Q: The target is Actin-related protein 2/3 complex subunit 5A from Mesangiospermae.

Target sequence: MAEFVEADNAEAIIARIETKSRKIESLLKQYKHVEALKTALEGSPPKTRDERCKSANWIVVHRALMAIKDIDGMLNALDVEYYDILMKYLYRGLSTGDRPTCDQCLKIHEKLTERAGLGCILRCLTDTINTV

Starting minibinder: SKNLADTALRLMKRLAKAAGVESVKVEPKSGDEDFDYDAEVDFELSEEELSEGYWRVTVRLITDDGDIVDLIMEGYISEEVAEAFVEVFRKIQ

Co-folded model of the target and the binder:
Amino acid sequence: MAEFVEADNAEAIIARIETKSRKIESLLKQYKHVEALKTALEGSPPKTRDERCKSANWIVVHRALMAIKDIDGMLNALDVEYYDILMKYLYRGLSTGDRPTCDQCLKIHEKLTERAGLGCILRCLTDTINTV
Amino acid sequence: SKNLADTALRLMKRLAKAAGVESVKVEPKSGDEDFDYDAEVDFELSEEELSEGYWRVTVRLITDDGDIVDLIMEGYISEEVAEAFVEVFRKIQ
């Protein structure tokens, strides 16, 4: 419905993603891995049809995902409203065919599904508007 | 083809557990006993209602060399769940 109204120019969206990326770099240097992932998921997915923006945001989310070591701790700290967003990015990661990315995404997927149930998977697959 | 054979098996097992299905059957469809899960594969995907409320989801892994294995889950799951599980594999392919 409002997706075209929210399709600001790609430069503005990318600039916000780059600001988020710098904050995530700082958090990762401080070993604040869960905060980095929370920051990556904030404002995600970008409200746009532009694939450049989606890919830019994926890069940022992927970097934070790969830093997670304590998956249960991360899920405890993450507000449940972000579970659907996280699940969408897990499927994007699985589609890359990159073995380290797939391994991490499968580990997170198992624990997220235990917490959120099949409903989370079903909502991800039926949402044609807020795609990653 | 992508290097997704091991990923597909692990994902199938996780989805089966989430749906309350006891196990994933692994059925070779070539004469090769030892399917190479490090190989690049393509997927052939299907879902089928075998009897009322009882569904089979099949992920067929096909290597460039023509080796084939079927990953199969069967159970009392809904049509929506069976279709969703097929879509999971379609999205990652």

A: All structures and binding effects here are predictions, since none of these binders has been made or tested.

Q: What does the first step, G31N, do?

A: Predicted affinity decreases. The binder's Gly31 sits in a loop without lasting target contact, yet the variant cannot be placed reliably. Perhaps the loop needs glycine's flexibility. The starting design remains the template, the best so far, on which each substitution is made.

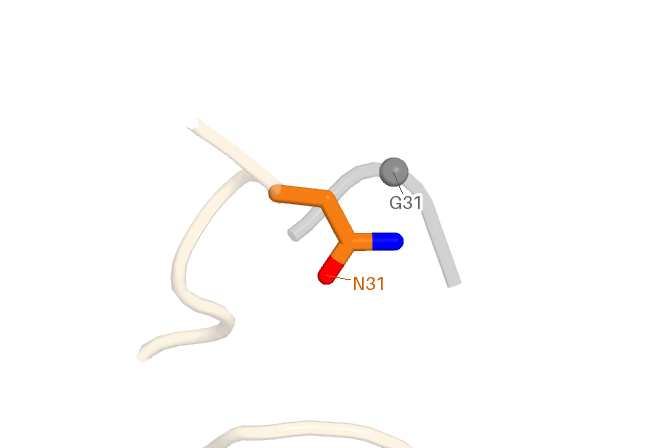
G31N overlaid on the earlier pose, with the old side chain gray, the new one orange and no target residue (otherwise blue) near enough to draw. Each close-up shows one of several predicted models, with close polar atoms joined by dashes; the text counts only contacts that most of the models share.

Q: And I92V?

A: It is expected to be a much weaker binder. Ile92, in a binder loop, rests against the target's Leu94 and Ser95. Valine is one carbon shorter and may fill that spot poorly, though there is no dependable pose to check.

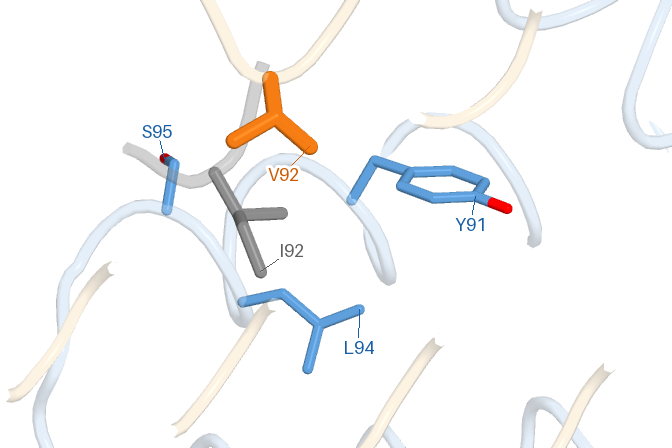
I92V beside target Tyr91, Leu94 and Ser95.

Q: What about E87L+I92S?

A: The pair is predicted to diminish binding. In the template, Glu87 on helix 2 lies against target Leu125. Leucine removes its charge, while serine strips hydrophobic bulk from binder position 92. The variant's placement is uncertain, and the two effects cannot be separated.

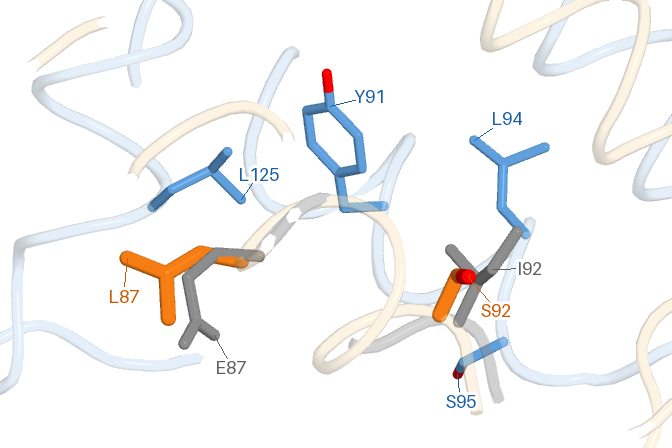
E87L+I92S with target Tyr91, Leu94, Ser95 and Leu125.

Q: How does T7F fare?

A: It is predicted to bind more weakly. Thr7, on binder helix 1, fits against the target's Cys102 and Leu106. A phenyl ring may be too large there, and no convincing pose emerges.

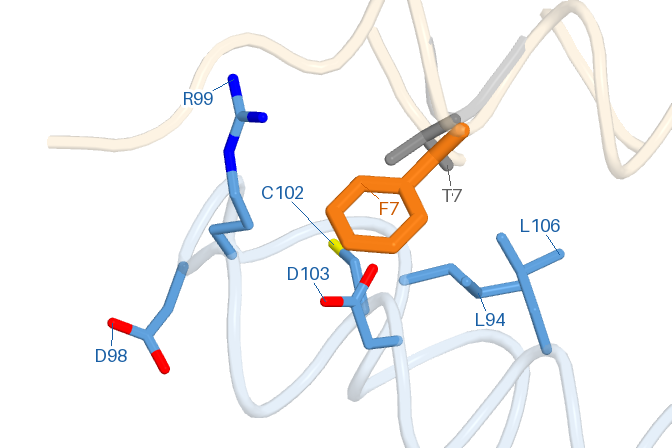
T7F overlaid on the earlier pose, near target Cys102 and Leu106.

Q: What comes of V26I+L45A?

A: Predicted affinity increases, and this becomes the template. The positions lie on binder strands 1 and 2, with no persistent target contact before or after. Elsewhere, binder Leu4 gains contact with target Arg99, and binder Lys2 loses its hydrogen bond to the backbone of target Ser95. The benefit may come through the binder's own fold, but neither substitution can be credited alone.

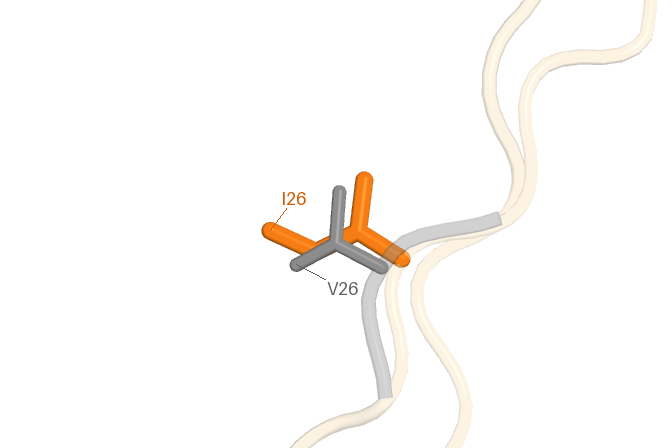
V26I, with no target residue close enough to draw.

Q: And R14V+V88Y?

A: This is predicted to boost binding greatly, and both are carried forward. On helix 1, Arg14 touches target Leu106, hydrogen-bonds to its backbone and forms a salt bridge with target Glu110. Valine instead nestles against the target's His109 and Glu110, suggesting that compact packing can replace a charge pair. On helix 2, Tyr88 meets target Tyr91 and Leu125, as Val88 does. The binder's Leu11 also gains contact with target Tyr91, and its Phe85 with target Leu125. This step alone cannot divide the credit.

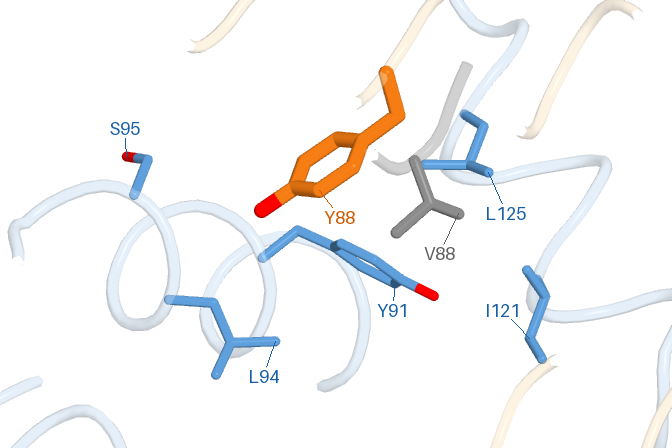
V88Y near target Tyr91 and Leu125.

Q: What does D6N do?

A: Predicted affinity decreases sharply. Asp6 on helix 1 lies near target Asp103, and asparagine removes that like-charge pairing without making a lasting contact. Binder Leu11, however, loses the target's Tyr91 and Leu94, which may outweigh a salt bridge and hydrogen bond gained elsewhere. The template stays.

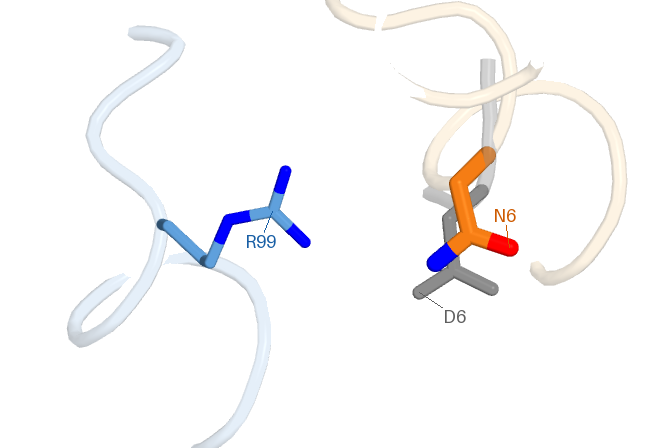
D6N near target Arg99.

Q: How about L15I+I92K?

A: The variant is predicted to bind far more weakly, and has no reliable pose. In the template, Leu15 on helix 1 meets target Ile121, while binder Ile92 only grazes target Ser95. Either altered branching in the helix or a new charge in the loop could be responsible.

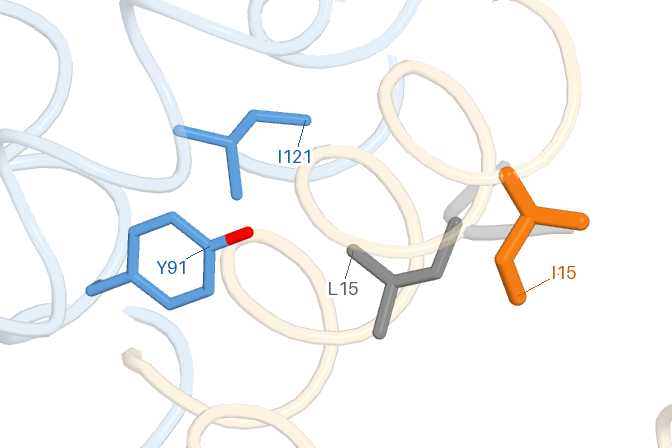
L15I overlaid on the earlier pose, with target Tyr91 and Ile121.

Q: What happens with L4E+A18Y?

A: A much weaker binder is expected. In the binder's loop, Glu4 keeps leucine's contact with target Arg99 and adds a salt bridge. On helix 1, Ala18 only brushes the target, whereas tyrosine presses on its Thr113, Glu114 and Leu118. The binder's Leu11, Leu15 and Phe85 all lose hydrophobic contacts, so the ring may be wedging the surfaces apart, though its effect is not isolated.

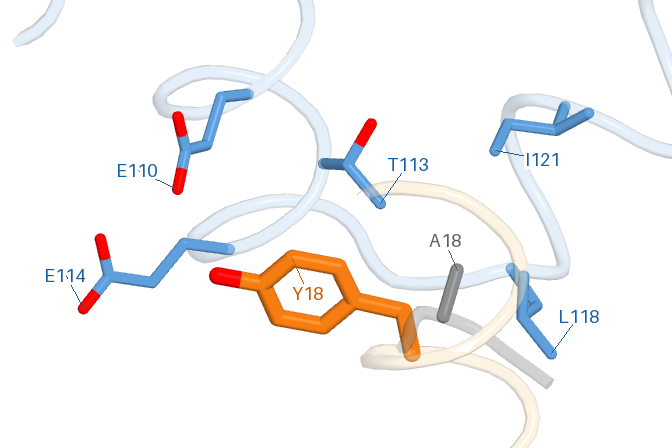
A18Y among target Thr113, Glu114 and Leu118.

Q: And F85L+K91A?

A: Predicted affinity is about unchanged, so the template stays. On binder helix 2, Phe85 covers target Leu118 and Leu125, while leucine only skims Leu125. Alanine removes binder Lys91's faint contact with that same residue. New backbone hydrogen bonds from binder Lys2 to target Ser95 and Gly97 may compensate.

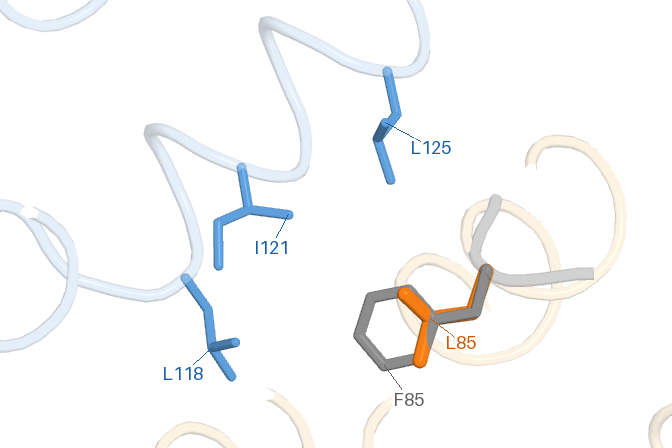
F85L with target Leu118, Ile121 and Leu125.

Q: What about V14R+A45L?

A: Restoring these starting residues is predicted to diminish binding greatly. A long, charged side chain replaces the valine lying against target His109 and Glu110, and strand 2 regains bulk at a position without steady target contact. No trustworthy pose results, and either change could contribute.

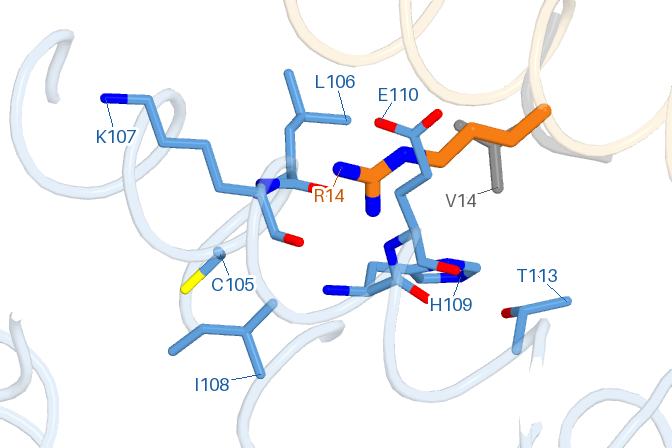
V14R overlaid on the earlier pose, near target Leu106, His109 and Glu110.

Q: How does L15F do?

A: It is predicted to bind more weakly. Phenylalanine keeps leucine's contact with target Ile121 and also reaches target Tyr91, so the contacts do not explain the loss.

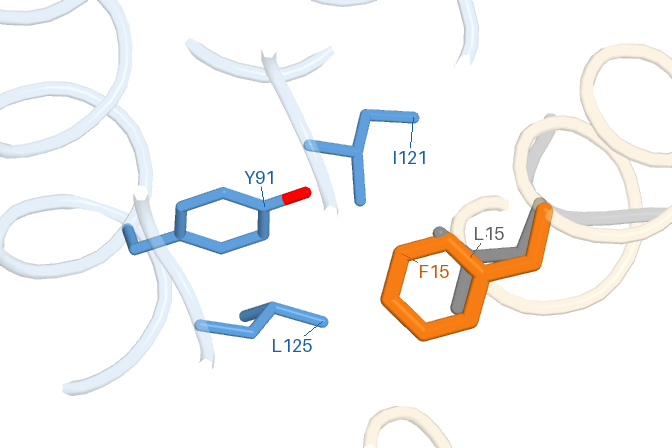
L15F with target Tyr91, Ile121 and Leu125.

Q: And A18L?

A: Predicted affinity decreases steeply. Leucine leans on target Thr113 and Leu118, which alanine hardly reaches. Meanwhile, binder Leu11 loses target Tyr91 and Leu94, and binder Val14 loses target His109. As with tyrosine, bulk here seems to unseat the rest of helix 1.

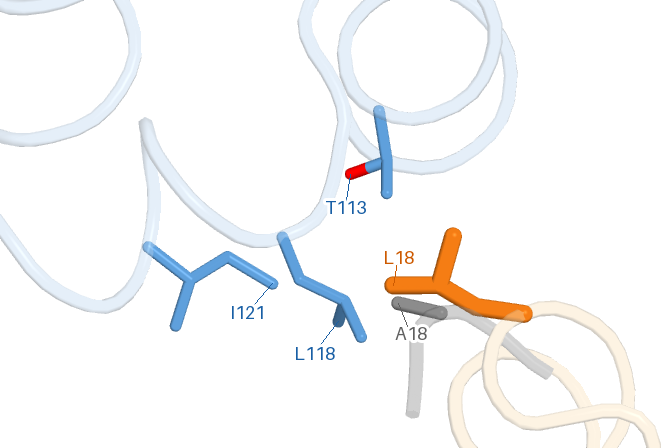
A18L beside target Thr113, Leu118 and Ile121.

Q: What does Y88V show?

A: Predicted binding is much the same, and the template keeps tyrosine. Both side chains contact target Tyr91 and Leu125, although contacts elsewhere shift. This points to R14V as the main source of the earlier gain from R14V+V88Y.

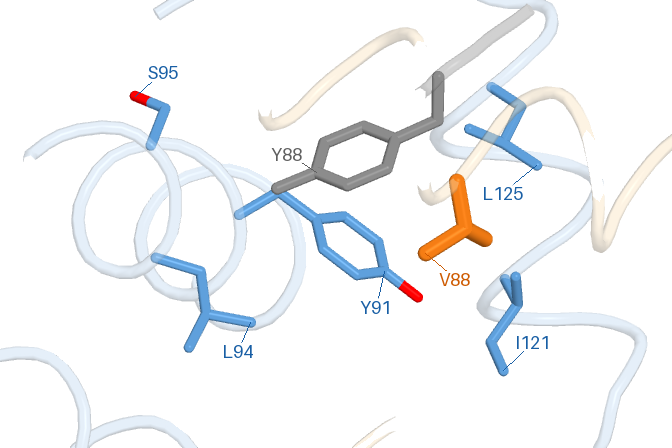
Y88V near target Tyr91 and Leu125.

Q: What follows from A18P+Y88R?

A: This is expected to be a far weaker binder, with no dependable placement. Proline may disrupt helix 1, and arginine brings charge to the hydrophobic patch at target Tyr91 and Leu125. Their separate effects are unknown.

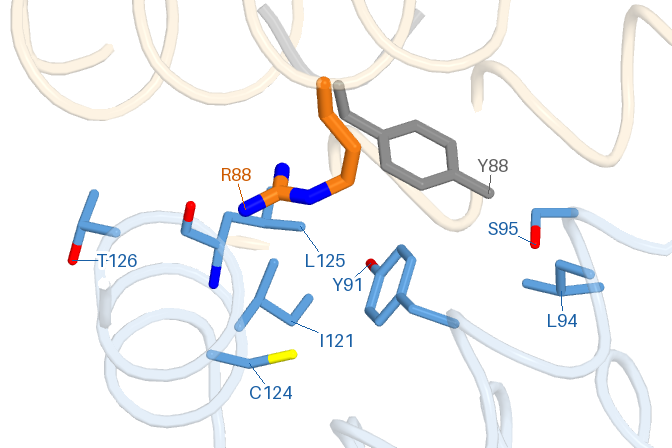
Y88R overlaid on the earlier pose, near target Tyr91, Ile121 and Leu125.

Q: How about V14I?

A: It is predicted to bind more tightly and becomes the template. Isoleucine contacts the same target residues as valine, His109 and Glu110, and its extra carbon plausibly fills the space better. Binder Ser1 does lose a hydrogen bond to the backbone of target Ser95.

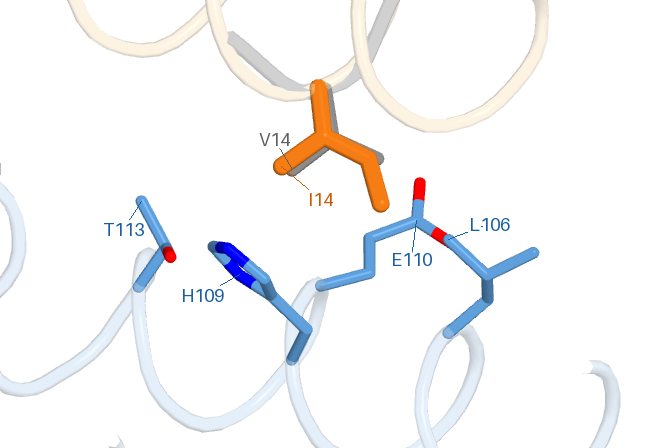
V14I with target Leu106, His109, Glu110 and Thr113.

Q: And L4Y+I14R?

A: Predicted affinity decreases. In the binder's loop, Tyr4 keeps leucine's contact with target Arg99 but loses target Gly97. Binder Arg14 recovers its interactions with target Leu106 and its salt bridge to target Glu110, but gives up target His109. That fits a preference for branched hydrophobic residues at position 14, though tyrosine may share the blame.

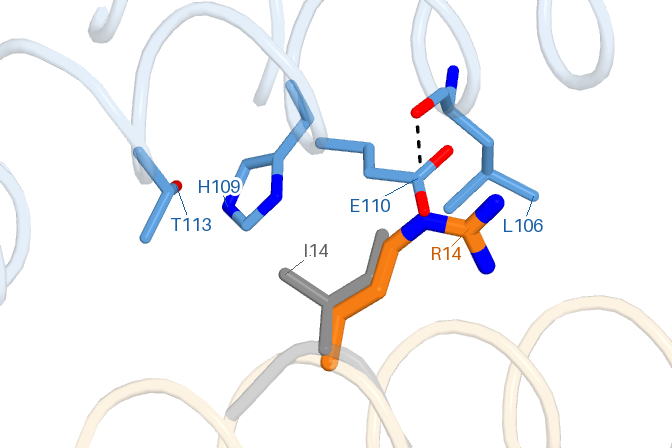
I14R with target Leu106, His109, Glu110 and Thr113.

Q: Which design is best overall?

A: The template after V14I, which is expected to be a far stronger binder than the start. It carries R14I+V26I+L45A+V88Y, and its interface is modelled with confidence.

Final sequence: SKNLADTALRLMKILAKAAGVESVKIEPKSGDEDFDYDAEVDFEASEEELSEGYWRVTVRLITDDGDIVDLIMEGYISEEVAEAFVEYFRKIQ

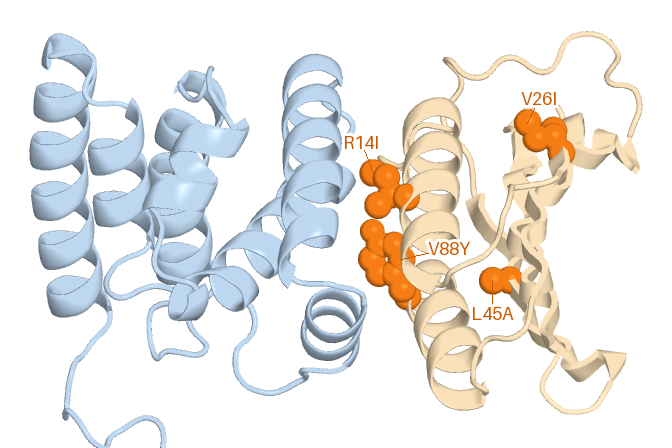
The final complex, with the target pale blue, the binder pale orange and side chains that differ from the start as orange spheres.

Q: What does this target want from a binder?

A: The predictions favor a closely fitted, mostly hydrophobic face. On binder helix 1, that means small Thr7 against target Cys102, Leu11 against target Tyr91 and Leu94, and Leu15 against target Ile121. Position 14 does best with isoleucine against target His109 and Glu110, while binder Arg10 supplies a salt bridge to target Asp103.

On helix 2, hydrophobic Val81 and Phe85 cover the target's Leu118, Leu122 and Leu125, and either tyrosine or valine serves at binder position 88. The binder's Lys2 and Leu4 hold its opening loop against target Thr96, Gly97 and Arg99.

The predictions also favor keeping the binder's Ala18 small and retaining its Asp6, Gly31 and Ile92, despite their limited contact. They argue against phenylalanine at binder positions 7 and 15, and against trading well-fitted hydrophobic contacts for an extra salt bridge.